User: The target is Sigma-70, region 4, from Thomasclavelia.

Target sequence: MDYNERVQYLKSYRDKLDQLTYVDGQIMGIKAISYGPALGTRQSIEQLYAKKEAIFNEMEKIEHTIDTLKNIQERLVLKYAYIHLMQYDEIAKKMGFSERNVYRYRRNAINNLEI

Starting nanobody sequence: QVQLQESGGGLVQPGSSLRLSCAASGFTLSIFNDHWVRQAPGKGPEWVSIIRGFDDDTNYATSVKGRFSISRDNPSKTLYLQMNSLRPEDSAVYYCARGLYYRGGPSPDLGKYDYRGQGTQVTVSS

Predicted starting complex, target first:
């Protein structure tokens, strides 16, 4: 997997988080309006919970891939950038680094990923 | 599926310490925050403490701040509540709970959380 493919893999976490919040919103909507026999929904709450758990599985795989990096600074930079979705100036401040150093750790981390 | 199970409750004297444990199974994700909530007989439920999945930041209800400490061991998937200087008013069933970070902040309502345990009884009596 090349560098750009690794970046897209990491970026996919945000897409999965967006999917999760959408599915979770659908579950909450069904619970709010249903009291008795089924109201004719086209997608069962059971299917939505299964979808939610599948998304959890994919997100856990991405987090685990980052957690296999041996360098703690590389792990933290990727977690802050792609899991926590922090801006790079915020990451630099949190880690006590310059932004230049944060970008350097990010580059090294992406090159060291085993996907 | 996440499952949570509390343990470590018991009967103790005022001023004693107890450590509660909450064993988790299933998914481990940084988007979950972990909480302790307690329910005393005849009283409304009370939120006790939070530890955030993203950065392990902690917070406490004012009634327990300085006496209780929440922690988590990620390799063993275990959440802890260290309770020091216990008082009779700390007597309650203690529940661990886990919720998605965007679902809102600390809440005494166990129904607001995505997962919760069955509870463990703590009784502080002379």
């Amino acid at each position: 997997m090349d560098y750009n493919e690794r970046v897209q893999y990491l970026k996919s976490y945000r897409d999965k988080l967006d999917q999760l919040t959408y599915v979770d919103g659908q579950i909450m909507g069904i619970k709010a309006i249903s009291y008795g026999p089924a109201l004719g929904t086209r997608q069962s709450i059971e299917q939505l919970y299964a979808k939610k758990e599948a998304i959890f599985n994919e997100m856990e795989k991405i987090e685990h891939t980052i957690d296999t990096l041996k360098n703690i600074q590389e792990r933290l930079v990727l977690k802050y950038a792609y899991i926590h979705l922090m801006q790079y100036d915020e990451i630099a401040k949190k880690m006590g680094f310059s932004e230049r150093n944060v970008y350097r750790y990010r580059r090294n981390a992406i090159n060291n990923l085993e996907i | 599926q996440v499952q949570l199970q509390e343990s470590g409750g018991g009967l103790v004297q005022p001023g004693s310490s107890l450590r509660l444990s909450c064993a988790a199974s299933g998914f481990t994700l940084s988007i979950f925050n972990d909480h302790w909530v307690r329910q005393a007989p005849g009283k409304g439920p009370e939120w006790v403490s939070i530890i955030r999945g993203f950065d392990d930041d902690t917070n406490y209800a004012t009634s327990v701040k300085g006496r209780f400490s929440i922690s988590r061991d990620n390799p063993s998937k275990t959440l802890y509540l260290q309770m020091n200087s216990l008082r009779p008013e700390d007597s309650a069933v203690y529940y661990c709970a886990r919720g998605l970070y965007y679902r809102g902040g600390p809440s005494p309502d166990l129904g607001k959380y995505d997962y919760r345990g069955q509870g463990t009884q703590v009784t502080v009596s002379s």

Advisor: All structures and binding outcomes here are computed predictions, not experimental measurements.

User: With each chain numbered sequentially, what does G99N+Y102L+R103L in the binder's CDR3 loop do?

Advisor: It is predicted to bind far worse than the start, which remains the running best. Originally, binder Y102 touches target T21 and hydrogen-bonds to D24, while R103 forms a salt bridge with D24 and touches M28. G99 has no stable contact. Leucine side chains cannot make those polar bonds, a possible cost in this background, but the variant cannot be placed reliably on the target.

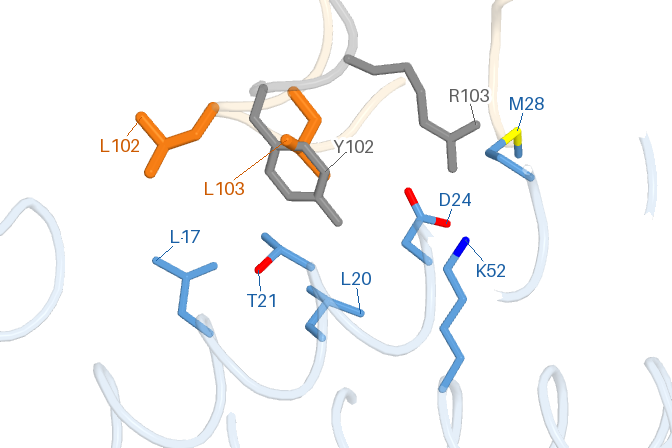
Y102L and R103L are laid onto the starting pose, with old side chains gray, new ones orange and target residues, including T21 and D24, blue. Throughout, dashed lines are the polar contacts of just the one model drawn; only those that persist from model to model count as bonds in the text.

User: What about I31N+R52I+D57E, in CDR1 and CDR2?

Advisor: This variant scores far below the start. Binder I31 originally rests against target M59, whereas binder R52 and D57 have no consistent partners. No dependable pose emerges. Polar asparagine may be a poor neighbor for methionine, though its effect is not isolated.

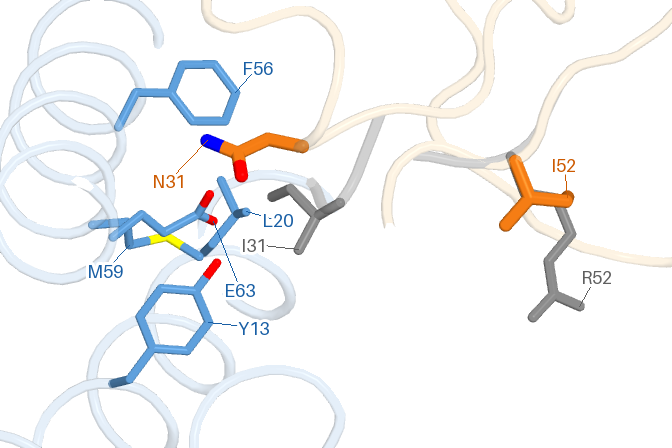
I31N and R52I are overlaid on the starting pose, with target Y13, F56 and M59.

User: How does L100D+R103Y in CDR3 fare?

Advisor: It is predicted to destabilize the complex severely, leaving the binder's position uncertain. In the start, binder L100 lies against target F56, and R103 pairs with target D24. Burying aspartate beside a phenyl ring is probably costly, and tyrosine cannot supply the salt bridge.

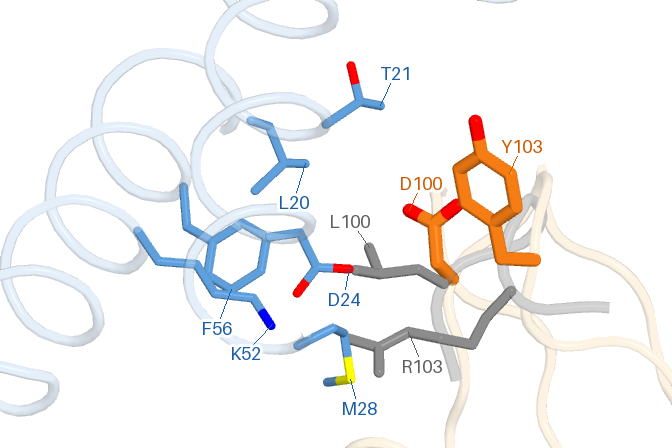
L100D and R103Y are superimposed on the starting pose, with target D24, K52 and F56.

User: And Y102L+R103L, with G99 left alone?

Advisor: The pair also scores far below the start, again without a trustworthy pose. G99N is therefore not needed for the drop. The starting design may depend on the bonds that these two side chains make to target D24.

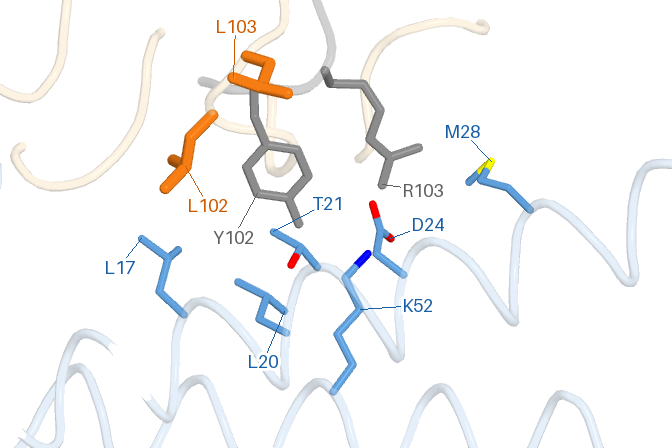
Y102L and R103L appear on the starting pose, with target T21, D24 and M28.

User: What happens with T28S+I31N+F32Y, all in CDR1?

Advisor: Binding is predicted to weaken greatly. In the start, the backbone of binder T28 hydrogen-bonds to target E60, while I31 and F32 meet target M59 and F56, respectively. The new contacts are unresolved, but asparagine and tyrosine both add polarity where the target is greasy, a plausible penalty.

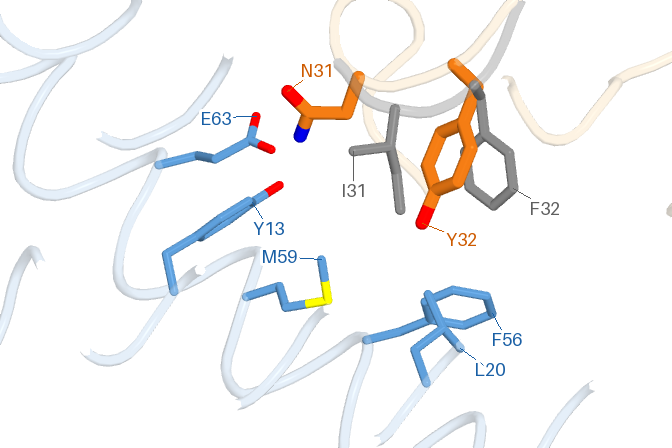
I31N and F32Y are laid over the starting pose, with target F56 and M59.

User: What does L29K+I31V do in that loop?

Advisor: It underperforms the start by a wide margin in silico, with no reliable placement. Binder L29 normally nestles against target F56, M59 and E60. Lysine could in principle pair with E60, but may pay more for bringing its charge beside the other two. Valine also shortens the side chain that meets M59.

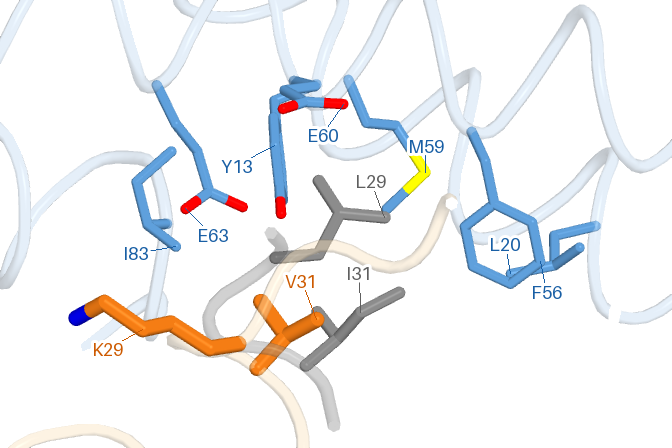
L29K and I31V are shown with target F56, M59, E60 and E63.

User: How about I31V+R52I+G105R, one mutation in each CDR?

Advisor: It is predicted to bind worse than the start. Binder V31 touches target Y13, where I31 touches M59, and binder T28 loses its backbone hydrogen bond to target E60. Binder positions 52 and 105 make no lasting contact before or after, so the rearranged CDR1 contacts may explain the loss.

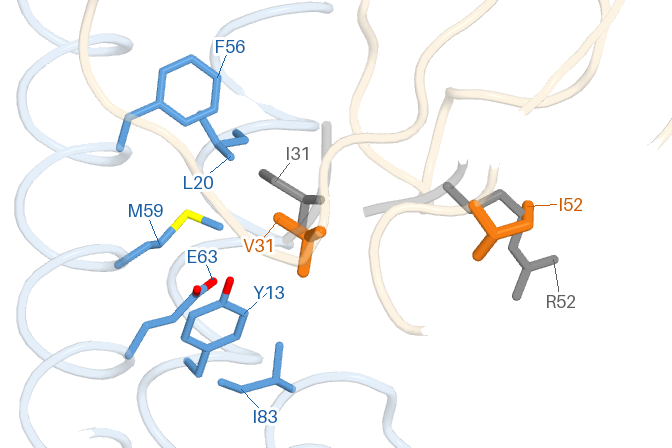
I31V and R52I are drawn with target Y13, F56 and M59.

User: And I31T+D56G+G104P, also spread over the three loops?

Advisor: This one scores far below the start and has no convincing pose. Of the original binder residues, only I31 consistently touches the target, at M59. Threonine is smaller and more polar, while glycine loosens a backbone and proline restricts it, so either poorer packing or altered loop shape could contribute.

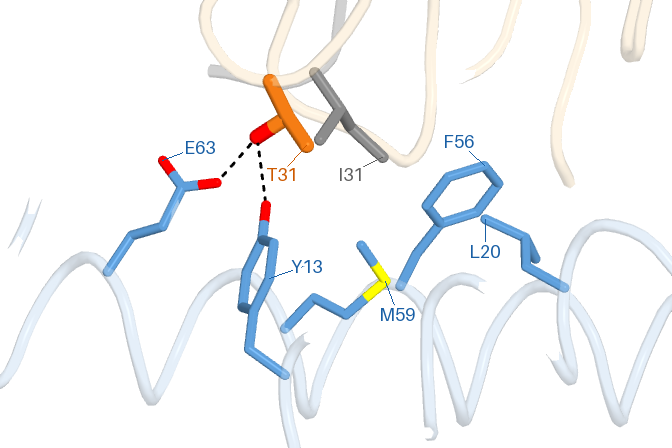
I31T is shown with target Y13, F56 and M59.

User: What is the effect of F27E+L29Y in CDR1?

Advisor: It is predicted to destabilize the complex greatly. Binder F27 originally spans target E53, F56 and N57, and L29 sits against F56, M59 and E60. The variant's geometry is uncertain, but glutamate may be repelled by this acidic helix, and tyrosine may be too bulky for leucine's place.

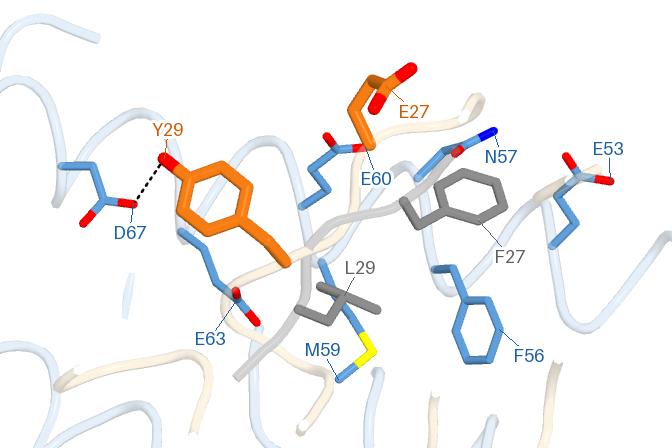
F27E and L29Y appear with target E53, F56, M59 and E60.

User: What about L29T+F32L+L100V, across CDR1 and CDR3?

Advisor: It is predicted to bind far worse than the start, and no clear binding mode emerges. All three original binder residues touch target F56, and every replacement is smaller. Shrinking them together probably leaves that ring poorly covered.

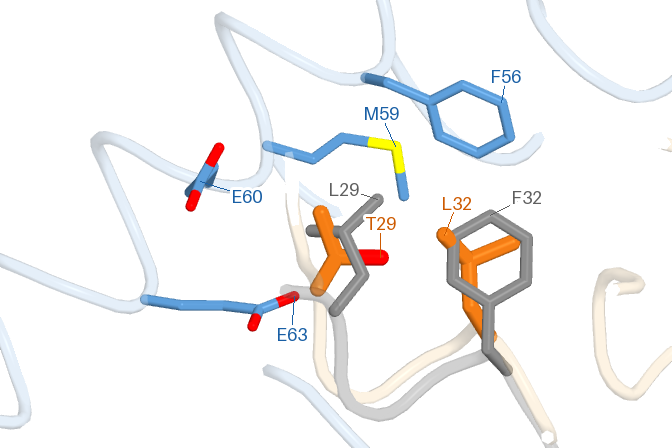
L29T and F32L are drawn with target F56, M59 and E60.

User: How does L100I+Y102N+D114E in CDR3 compare?

Advisor: It underperforms the start in silico. Binder I100 only grazes target L20, whereas L100 rests on F56, and N102 loses tyrosine's contacts with target T21 and D24. Binder E114 keeps the salt bridge to target K52 and stays near the like-charged D24. Binder Q1, L29 and I31 gain contacts with target E53, E63 and Y13, respectively, apparently too little to compensate.

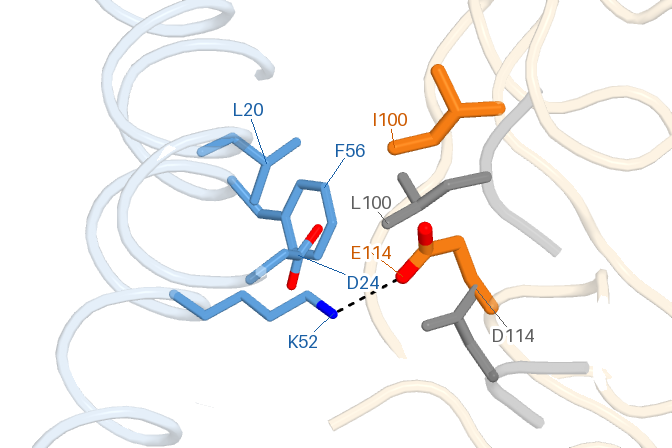
L100I and D114E are shown with target L20, D24, K52 and F56.

User: And N33A+L100I, in CDR1 and CDR3?

Advisor: It is predicted to bind better and becomes the running best. Here binder I100 keeps leucine's contact with target F56, while position 33 has no regular partner either way. CDR1 shifts: binder S30 gains a hydrogen bond to target H84, L29 reaches E63, F27 trades E53 and N57 for E60, and T28 loses its bond to E60. The loops may seat better, but neither mutation alone can be credited.

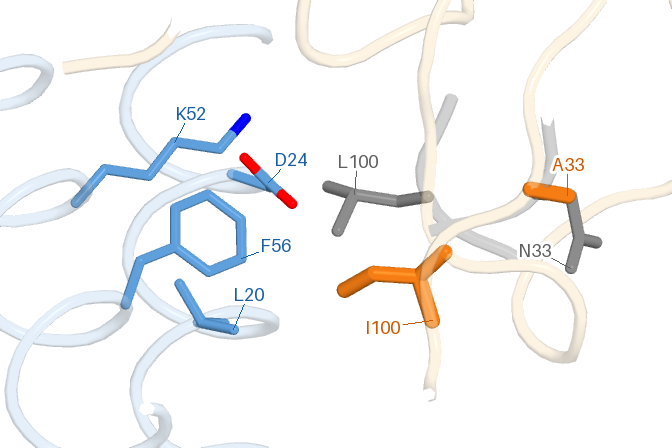
N33A and L100I appear with target L20 and F56.

User: On that background, what does R52I+D56G+I100L do, in CDR2 and CDR3?

Advisor: It scores below the running best and is dropped. Binder L100 meets target F56 as I100 does, and neither CDR2 position engages the target before or after. Binder T28 regains its bond to target E60, but Y102 loses the hydrogen bond it makes to the target's I83 backbone in the running best. This exchange does not clearly explain the result.

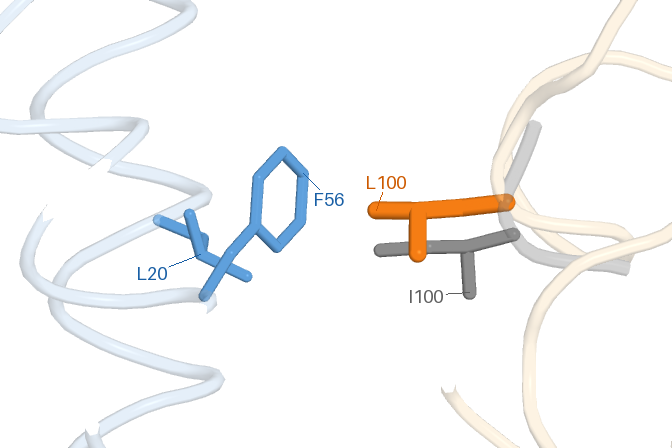
I100L is drawn with target L20 and F56.

User: What about R52I+D55L+Y102L, in the same two loops?

Advisor: It is predicted to strengthen binding, and all three mutations carry forward. Binder D55 has no stable partner, but L55 lies against target Y80 and H84 and makes a backbone hydrogen bond to K94. Binder L102 exchanges tyrosine's contacts with target L17 and I83 for packing against H84 and L85. Binder I52 stays uninvolved, F54 gains target L76, and F27 recovers E53 and N57. Broader nonpolar coverage around H84 plausibly underlies the gain.

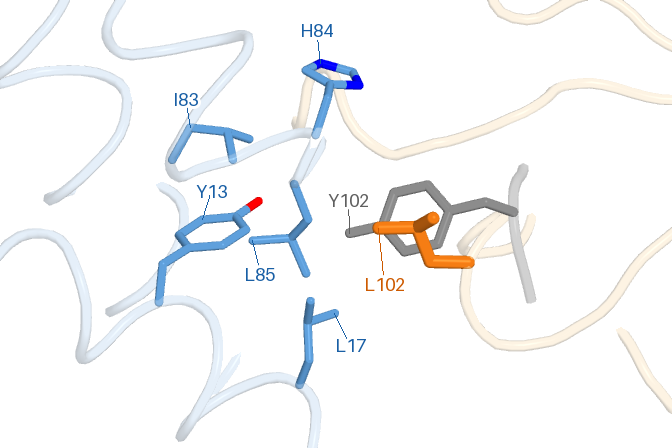
Y102L is shown with target L17, I83, H84 and L85.

User: How does F27L+F54L, in CDR1 and CDR2, fare?

Advisor: It is predicted to bind worse than the running best, so both phenylalanines stay. Binder L27 keeps target F56 but swaps E53 and N57 for E60. L54 retains target K79, Y80 and H84 but misses L76, and neighboring binder L55 loses H84 and K94. The larger rings seem to provide reach that leucine lacks.

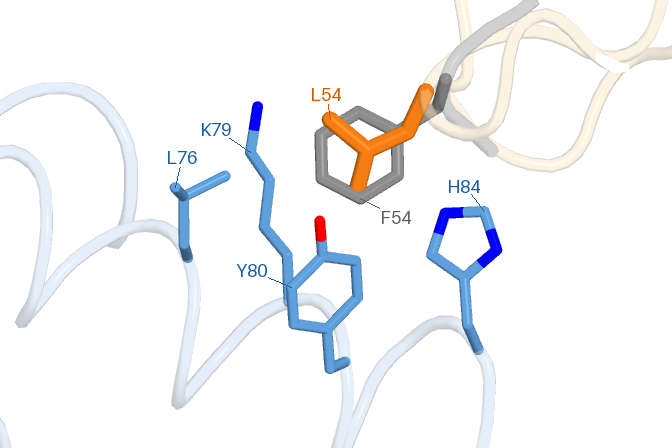
F54L appears with target L76, K79, Y80 and H84.

User: What happens with G99N+I100L+R103L in CDR3?

Advisor: This variant outperforms the running best in silico and replaces it. Binder L103 gives up arginine's hydrogen bond to target T21 and salt bridge to D24, keeping L20 and adding L17. Binder L100 holds target F56 but drops isoleucine's contact with L17, and binder F32 loses F56. N99, like glycine, has no persistent contact.

Leucine at 103 may suit the target's own leucines. G99N, Y102L and R103L together score far lower on the starting design, so the intervening mutations apparently change what CDR3 needs, perhaps by adding a grip around target H84.

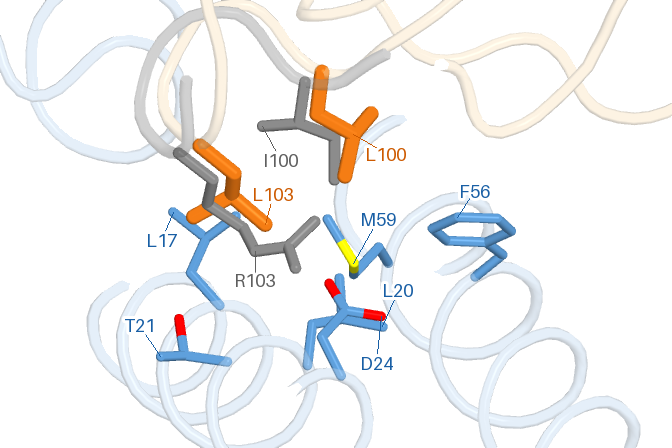
R103L and I100L are drawn with target L17, L20, D24 and F56.

User: And F27L+I31K in CDR1?

Advisor: It is predicted to weaken binding sharply and is not kept. In the running best, binder F27 covers target E53, F56 and N57, and I31 sits among target Y13, I83 and H84. The variant has no reliable pose. Burying lysine's charge there is a likely cost, possibly compounded by losing the ring at 27.

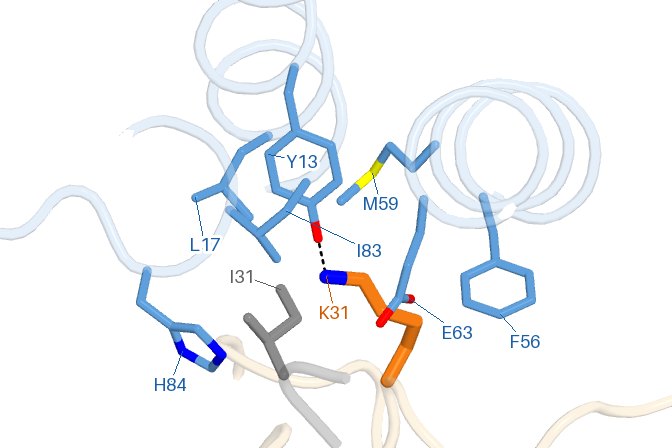
I31K is shown with target Y13, I83 and H84.

User: What does Y101T+L102Y do in CDR3?

Advisor: It scores far below the running best, which stays unchanged. Binder Y101 both hydrogen-bonds to and leans on target H84, while L102 meets H84 and L85. The new contacts cannot be assigned. Threonine is probably too short to replace Y101, and tyrosine at 102, tolerated earlier, may fit this loop less well.

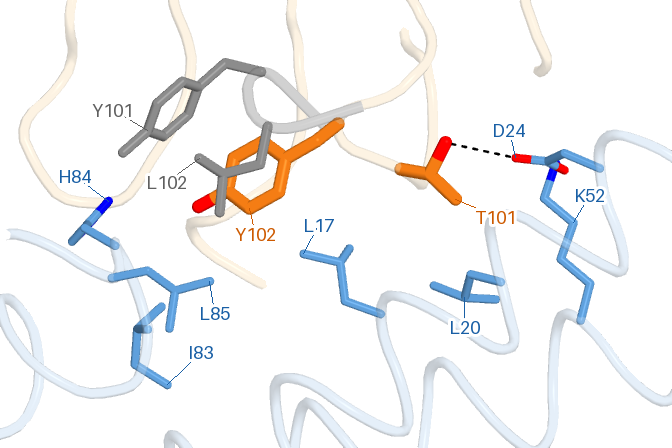
Y101T and L102Y appear with target I83, H84 and L85.

User: Which design is best overall?

Advisor: The one carrying N33A+R52I+D55L+G99N+Y102L+R103L, with position 100 back at leucine. It is predicted to bind far better than the start, with a confidently modelled interface.

Final sequence: QVQLQESGGGLVQPGSSLRLSCAASGFTLSIFADHWVRQAPGKGPEWVSIIIGFLDDTNYATSVKGRFSISRDNPSKTLYLQMNSLRPEDSAVYYCARNLYLLGGPSPDLGKYDYRGQGTQVTVSS

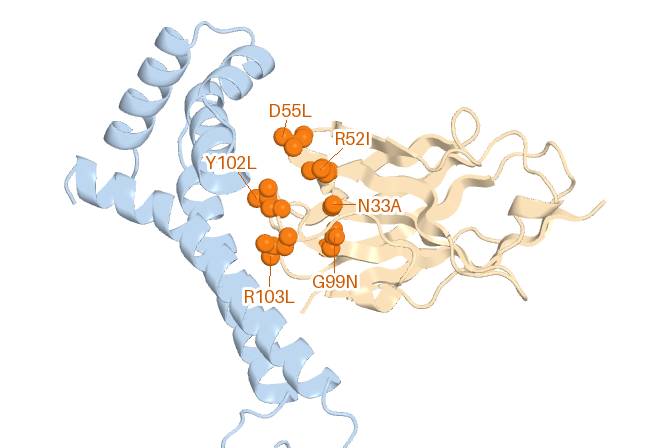
The whole final complex has the target in pale blue, the binder in pale orange and side chains that differ from the start as orange spheres.

User: What does this target want from a binder?

Advisor: The predictions favor nonpolar coverage of three areas. The target helix bearing F56 and M59 takes an aromatic ring at binder 27, leucine at 29, and leucine or isoleucine at 100. The area around target Y80 and H84 takes aromatic F54 and Y101 with aliphatic I31, L55 and L102. Target L17 and L20 take binder L103. Polar links complete the modelled interface: binder T28 to target E60, S30 to E63 and H84, D114 to K52, and Q1 and Y115 to E53.

They disfavor charged or small polar residues at binder 27, 29, 31 and 100, shrinking several side chains around target F56 together, and giving up the bonds to target D24 without added packing elsewhere. Because every variant combines mutations, these preferences are inferences, and they can change with the surrounding sequence.